The starting design is a 73-residue minibinder that lays four strands against a mostly β-stranded surface of its target, a predicted ester cyclase from Bacillales. All structures here are computed, and the effects on binding are estimates that no experiment has tested.

Target: MTVLNEKQVYELWVKAWNEDVSVLDEITAFDCTLHRSGSDEEKGAEGLKKMIRDGCSYFDNVEMTIEVGLIVDSPYVSASWQFKGAYKGGIPDTKAEMGKEISFCGMDIFLVKDGKITDYWVSTDDMHFMKQLN

Starting design: MASLRILIADLGEGRYRILLAYFVDGRIVEIEHYRADSEEELEEVLERAAAEFYRRYGSLPSELTIYVFSAPP

Structure prediction before any mutation:
């Protein structure tokens, strides 16, 4: 039995965005904390899955890619990432037409213990995101 | 005891992305990220980070670590 390293964990994280959120069951600690201000998040894999599902819910053809990475500083792993998608509506107070292709970036950091994500932090370029939808 | 870790992603052509991770007692309590489109802007980001750290914690970081990473060609 092989314990996944930080790089392998991040690679499965990318797969969760692009293909199948259920891969998070393999790489997420039961008490994993999603650190976002302004809300109480469900612990464990279900909290991370909800974030991914919610993020993808406004777009078709979602593609998450690594812009610069991976940055491994054990037990932490980070990347600069890019999200692309075709807007399908639903975000309040936006003017963009359905089908508009958008792209935005951010950075994240994971704490990885024993091949499992225990903590996740993310910072997103929200101004660039909203400009494209305005 | 607060410390600061800075990750600088060099995208080439004078473009950077910067992640700041604020540690208190060995644990990340907050992250921020910034863009810089020149070396001059990168220097400004780093200066602002030092000033903001001092404003938040009342001291210089007990440890300051800077990593620089480049995208593969």
């Amino acid at each position: 039995m092989t314990v996944l390293n930080e790089k392998q964990v991040y690679e499965l994280w990318v797969k969760a965005w692009n293909e199948d959120v259920s891969v998070l069951d393999e790489i997420t600690a039961f008490d994993c904390t999603l650190h976002r201000s302004g809300s109480d998040e469900e612990k464990g894999a279900e909290g991370l899955k909800k974030m991914i599902r919610d993020g993808c819910s406004y777009f078709d053809n979602v593609e998450m890619t690594i812009e610069v990475g991976l940055i491994v500083d054990s037990p932490y792993v980070s990347a600069s990432w890019q999200f692309k998608g075709a807007y399908k509506g639903g975000i309040p107070d936006t003017k963009a037409e359905m089908g508009k292709e958008i792209s935005f970036c951010g950075m994240d950091i994971f704490l990885v213990k024993d091949g499992k994500i225990t903590d996740y932090w993310v910072s997103t370029d929200d101004m660039h995101f909203m400009k494209q939808l305005n | 005891m607060a410390s600061l870790r800075i990750l600088i992603a060099d995208l080439g052509e004078g473009r950077y992305r910067i992640l700041l991770a604020y540690f208190v007692d060995g644990r990340i309590v907050e992250i921020e990220h910034y863009r810089a489109d020149s070396e001059e802007e990168l220097e400004e980001v780093l200066e602002r980070a030092a000033a903001e750290f001092y404003r938040r914690y009342g001291s210089l970081p007990s440890e300051l670590t800077i990593y620089v990473f480049s995208a593969p060609p």

On binder strand 1, R5 forms a salt bridge with target D73, while L7, A9 and L11 lie along target I71, V68 and E67. On strand 2, R17 pairs with target E67, L19 meets target M107, and F23 meets target Y76. Strand 3 sets I28 and I31 against target W121 and its neighbors, hydrogen-bonds H33 to target S123, and pairs R35 with target D125. On strand 4, Y67 hydrogen-bonds to target D73, and F69 covers target V68 and I71. All changes are made to the binder.

## Round 1: R5N+I28Y

R5N+I28Y greatly weakens predicted binding. Binder R5 pairs with target D73, and binder I28 nestles against target Y76, I109 and W121. The variant has no reliable pose, so its contacts are unknown. Losing the charge or adding a bulky ring could each be responsible. The starting design remains the working design.

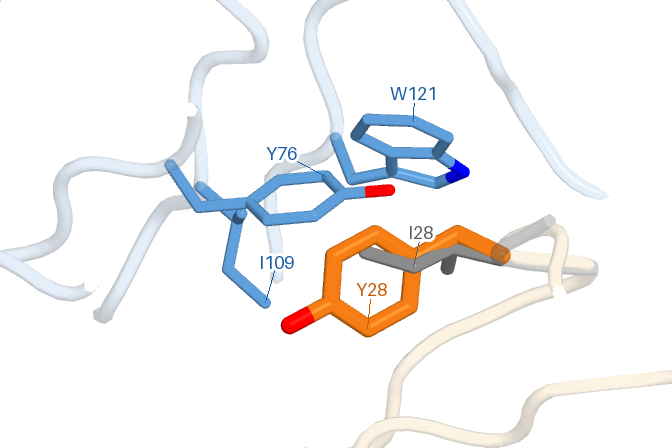
I28Y beside target Y76, I109 and W121, with the old side chain gray, the new one orange and target residues blue. In every panel, a dashed line is a polar contact in that particular model; a bond that most other predictions lack is treated as absent in the text.

## Round 2: L7Q

L7Q, placed in the working design, shifts predicted binding favorably. The strand 1 leucine rests on target I71, whereas glutamine hydrogen-bonds to target S78, suggesting that an amide suits this partly polar spot. Binder H33 gains a backbone hydrogen bond to target S123, binder R35 switches its salt bridge from target D125 to E67, and binder A9 leaves target V68. L7Q is carried forward.

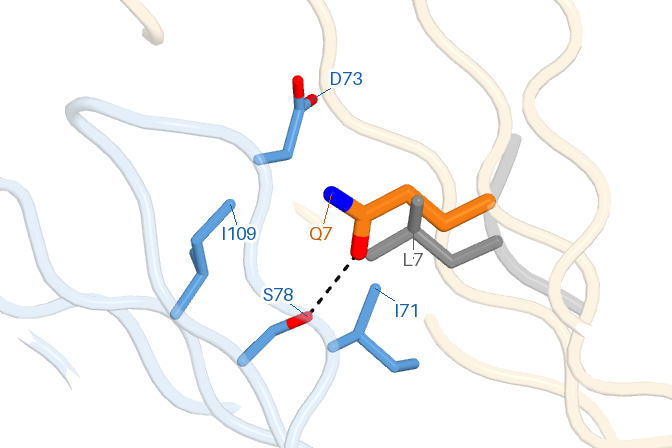
L7Q with target I71, D73, S78 and I109.

## Round 3: L11K+Y67I

For L11K+Y67I, the predicted affinity flag is up. Lysine on strand 1 keeps leucine's contact with target V68 and adds a salt bridge to target E67, a plausible match for its nonpolar stem and charged tip. On strand 4, isoleucine retains tyrosine's contact with target D73 but loses the one with I71. The two effects cannot be separated, and both changes join the working design.

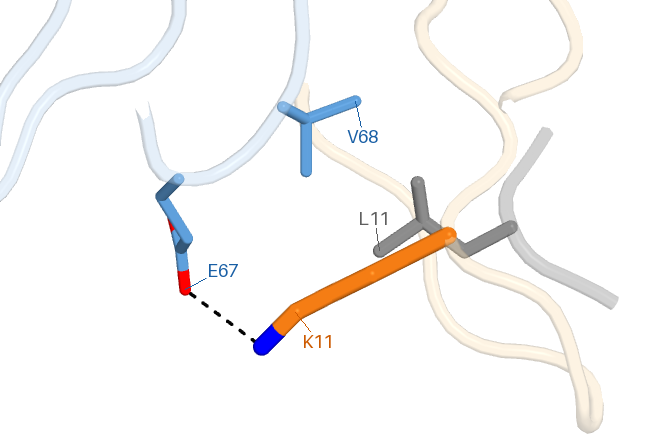
L11K with target E67 and V68.

## Round 4: I67Y+A71F

I67Y+A71F improves predicted binding. The restored tyrosine only grazes target D73, which isoleucine sits against. In the binder's loop, alanine has no lasting contact, but phenylalanine spreads over target V68, G69, L70 and I71. Covering this nonpolar stretch is a plausible source of the gain, though A71F is not tested alone. Both changes are kept, so the working design now carries L7Q+L11K+A71F.

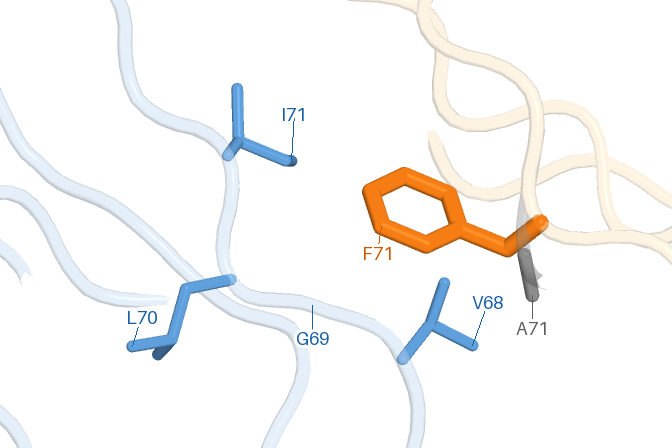
A71F with target V68, G69, L70 and I71.

## Round 5: I31F+F71V

In the working design, I31F+F71V shifts predicted binding sharply for the worse. Binder I31 on strand 3 fits against target I109, W121, V122 and S123, while binder F71 covers target V68 through I71. The variant cannot be placed with confidence. A ring may crowd the first site, or valine may be too short for the second. Neither change is kept.

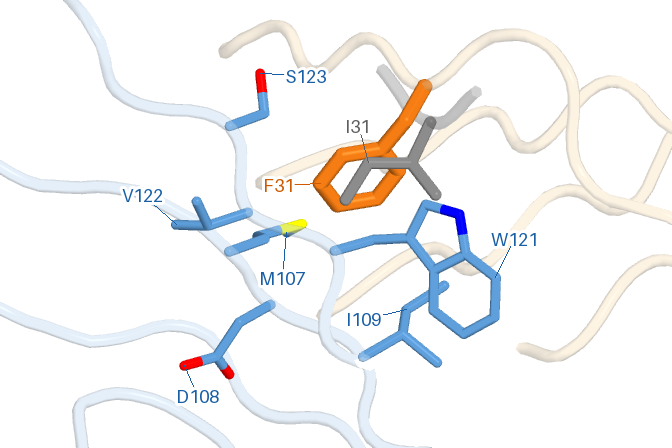
I31F with target M107 through I109 and W121 through S123.

## Round 6: Q7L+I28W

Q7L+I28W flags predicted affinity as far down. Leucine removes the amide through which binder Q7 hydrogen-bonds to target D73 and S78. Tryptophan puts a much larger group where binder I28 meets target Y76, I109 and W121. With no dependable pose, lost polar bonds and crowding both remain conjectures. The working design stands.

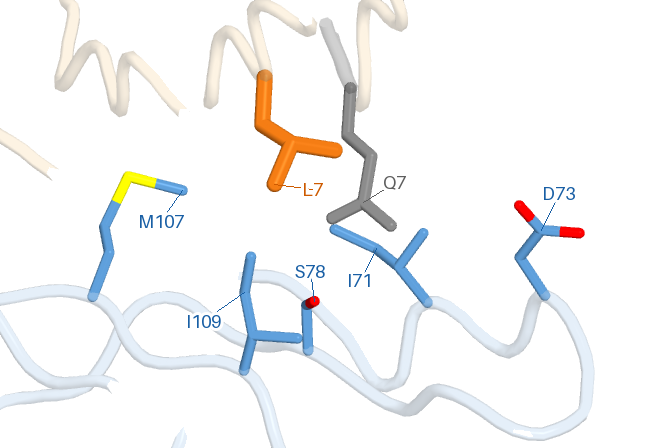
Q7L with target I71, D73, S78, M107 and I109.

## Round 7: R35F+F71N

R35F+F71N severely weakens modeled binding. On strand 3, an arginine that only brushes target C105 becomes a phenylalanine against target D125. In the loop, asparagine touches target V68 and hydrogen-bonds to the backbone of target E67 and G69, giving up the ring's broad coverage. Those bonds may not repay the lost packing, and a nonpolar ring beside aspartate may also cost something. The pair is dropped.

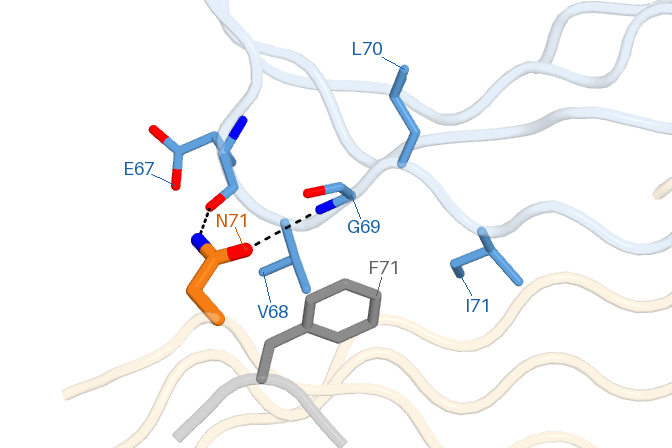
F71N with target E67, V68, G69, L70 and I71.

## Round 8: R5N+I28Y

R5N+I28Y, placed in the current working design, gives a large unfavorable shift in predicted binding. As in round 1, no trustworthy pose emerges. The changes adopted since then apparently cannot offset altering both the salt bridge to target D73 and the fit against target Y76, I109 and W121. The working design is unchanged.

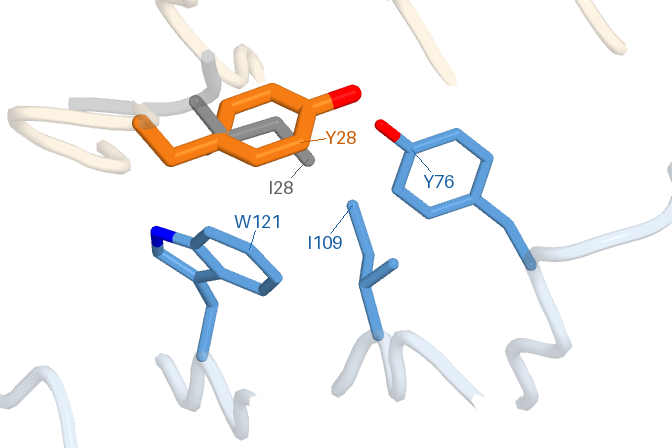
I28Y with target Y76, I109 and W121.

## Round 9: L19G+R35D

For L19G+R35D, the predicted affinity flag is sharply down, and the pose is uncertain. Glycine removes the side chain that meets target M107 and I109, and may destabilize binder strand 2. Binder R35 hardly reaches target C105, but an aspartate there could be repelled by target D125 or E67, both earlier partners of the arginine. Neither explanation is isolated, and both changes are discarded.

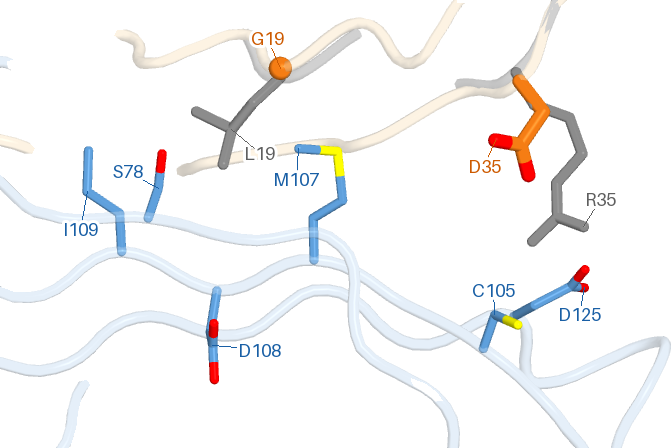
L19G+R35D laid onto the earlier design's pose, with target S78, C105, M107, D108, I109 and D125.

## Round 10: I28H

I28H greatly weakens predicted binding. The strand 3 isoleucine lies against target Y76, I109 and W121 and makes a backbone hydrogen bond to W121. Histidine alone is enough to leave the binder without a convincing pose. A flat, polar ring probably fits this hydrophobic cluster less well than a branched aliphatic chain. I28 stays.

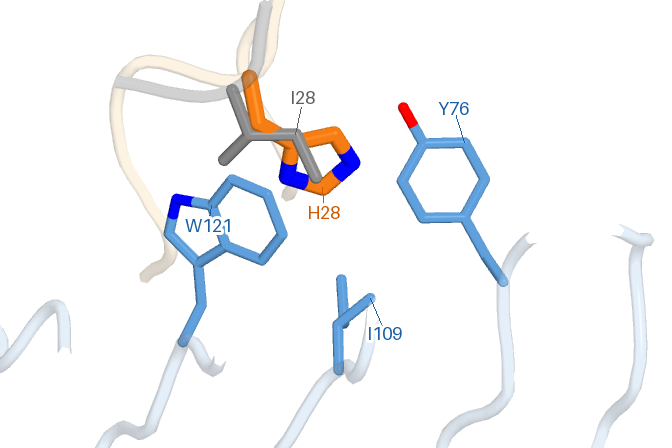
I28H with target Y76, I109 and W121.

## Round 11: R17L

Placing R17L in the working design shifts computed binding strongly for the worse. From strand 2, arginine forms a salt bridge with target E67 and runs along target V68, S80 and M107. Leucine keeps only V68, and binder Q7 also loses its hydrogen bond to target D73. The position appears to need arginine's reach, its charge or both, so R17 stays.

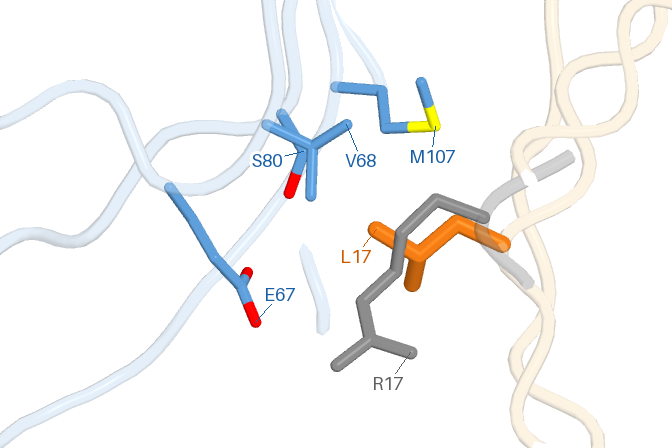
R17L with target E67, V68, S80 and M107.

## Round 12: E32W

For E32W, the predicted affinity flag is essentially flat. Glutamate and tryptophan each only skim target S123. Side chains alternate sides along a strand, so this one, between binder I31 and H33, probably points away from the interface. The change is not adopted.

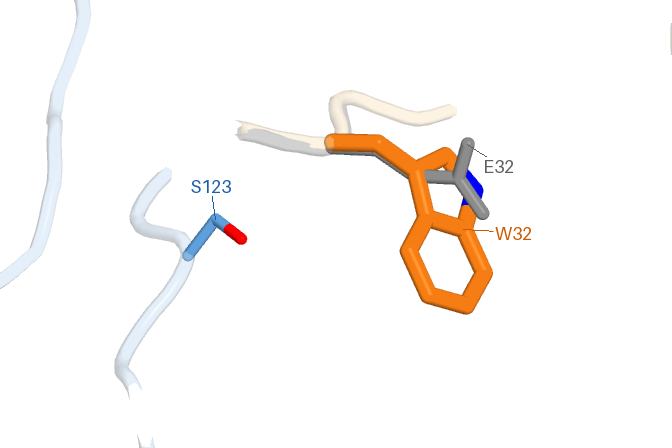
E32W with target S123.

## Round 13: I28L+H33M

I28L+H33M weakens predicted binding. Leucine retains isoleucine's packing partners, while the backbone hydrogen bond to target W121 passes to binder V29. Further along strand 3, methionine keeps target G106, M107 and S123, including a backbone bond to S123. It loses histidine's other hydrogen bonds to that serine and its contacts with target T124 and D125. Either change could account for the decline, and neither is kept.

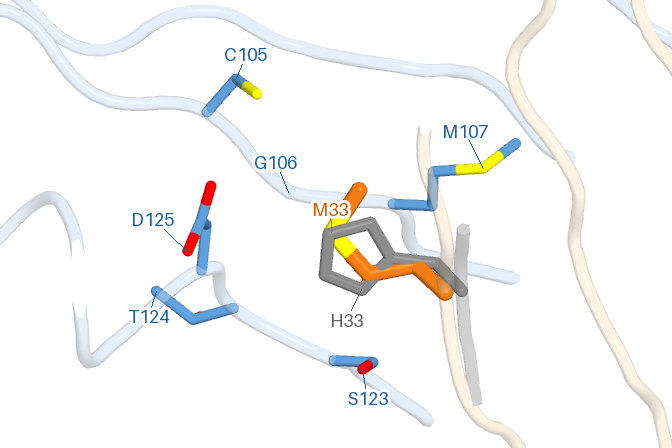
H33M with target C105 through M107 and S123 through D125.

## Round 14: Q7A+H33F

Q7A+H33F, set into the working design, shifts predicted binding very unfavorably. Alanine makes no stable contact where glutamine reaches target I71, D73 and S78. Phenylalanine lies against target C105, G106, M107 and S123 and keeps the backbone bond, but its ring cannot supply histidine's hydrogen bonds. The loss of polar contacts at both sites is a likely cause. The pair is set aside.

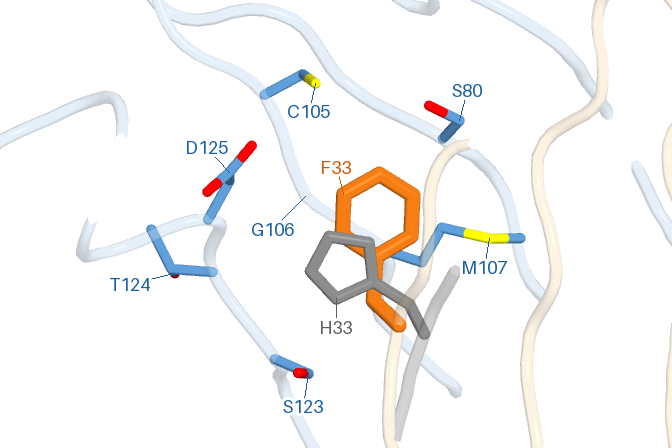
H33F with target S80, C105 through M107 and S123 through D125.

## Round 15: L19M+H33R

L19M+H33R flags expected affinity as far down. The binder takes a different pose, in which methionine on strand 2 reaches target W121 and S123 as well as leucine's partners, target M107 and I109. Arginine leaves histidine's site around target S123, hydrogen-bonding to the backbone of target H35 and V122 and touching target R36 and S37. These new contacts seem a poor trade for the original arrangement. The working design stands.

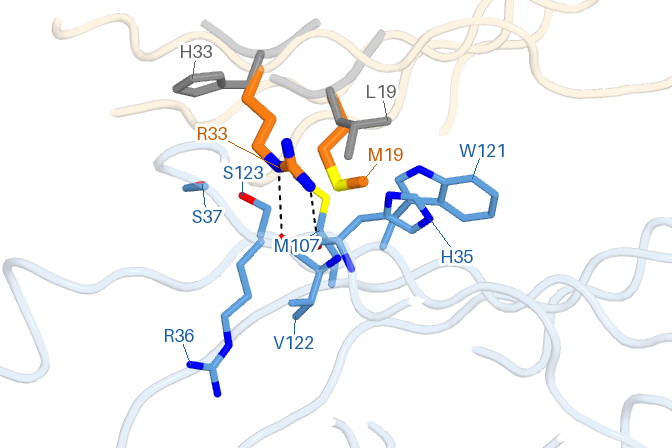
L19M+H33R with the old binder laid onto the new pose, showing target H35 through S37, M107 and W121 through S123.

## Round 16: I28L+F69L

I28L+F69L weakens modeled binding by a wide margin. Binder L28 keeps the same hydrophobic neighbors, but its backbone hydrogen bond moves from target W121 to Y76. On strand 4, phenylalanine touches target I71 and D73, whereas leucine touches target V68, G69 and I71. Binder Q7 loses its bond to target D73, as in round 13. The shared I28L may subtly reseat the binder, but it is not tested alone. Both changes are dropped.

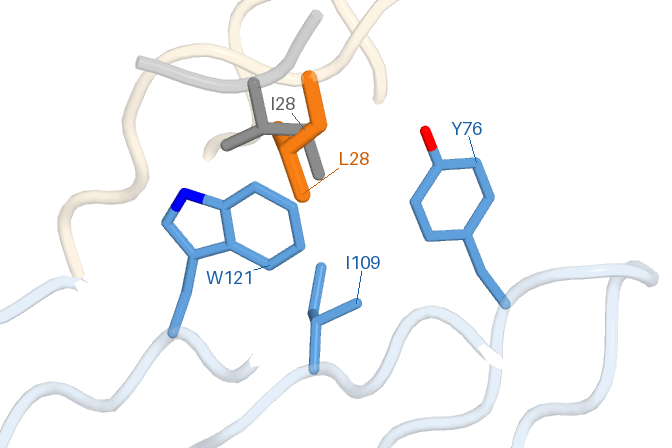
I28L with target Y76, I109 and W121.

## Round 17: I31L+F71M

I31L+F71M, placed in the working design, causes a large unfavorable shift in predicted binding. No reliable pose is available to explain it. Both side chains remain hydrophobic, so shape may matter, either isoleucine's branching against target I109 and W121 or phenylalanine's flat face over target V68 through I71. Neither change is carried forward.

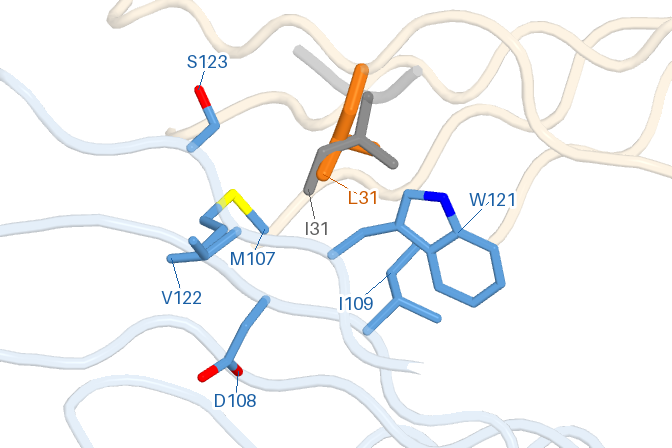
I31L with target M107 through I109 and W121 through S123.

## Final design

The best design is the one from round 4, carrying L7Q+L11K+A71F. Its predicted binding is far better than the starting design's, and its interface is modeled with confidence.

Final sequence: MASLRIQIADKGEGRYRILLAYFVDGRIVEIEHYRADSEEELEEVLERAAAEFYRRYGSLPSELTIYVFSFPP

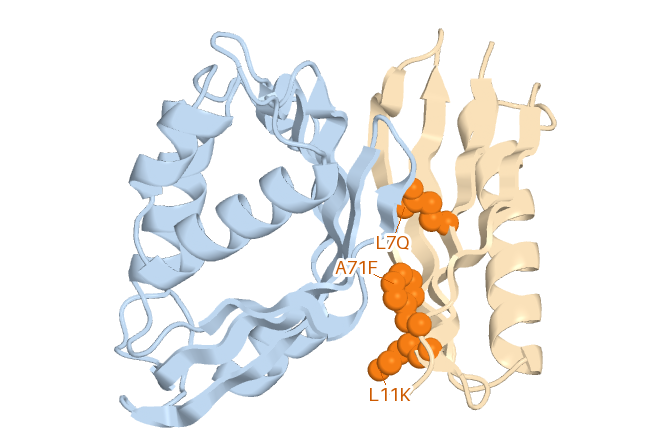
The final complex, with the target pale blue, the binder pale orange and the side chains that differ from the start as orange spheres.

## What the target wants

The predictions favor a sheet with closely fitted hydrophobic side chains and well-placed polar partners. Single changes give the clearest evidence: glutamine at binder position 7 to hydrogen-bond with target S78, arginine at 17 to reach target E67, and isoleucine at 28 against target Y76, I109 and W121.

Paired changes support the rest less directly. They favor a broad aromatic side chain at binder 71 over target V68 through I71, lysine at 11 beside target E67, and histidine at 33 hydrogen-bonded to target S123. They are also consistent with keeping binder R5 for its salt bridge and L19, I31 and F69 for packing.

The predictions argue against rings at binder position 28, against removing the polar groups at 7, 17 or 33, and against assuming that similar hydrophobic residues are interchangeable. Added bulk at position 32, which scarcely meets the target, brings no predicted benefit.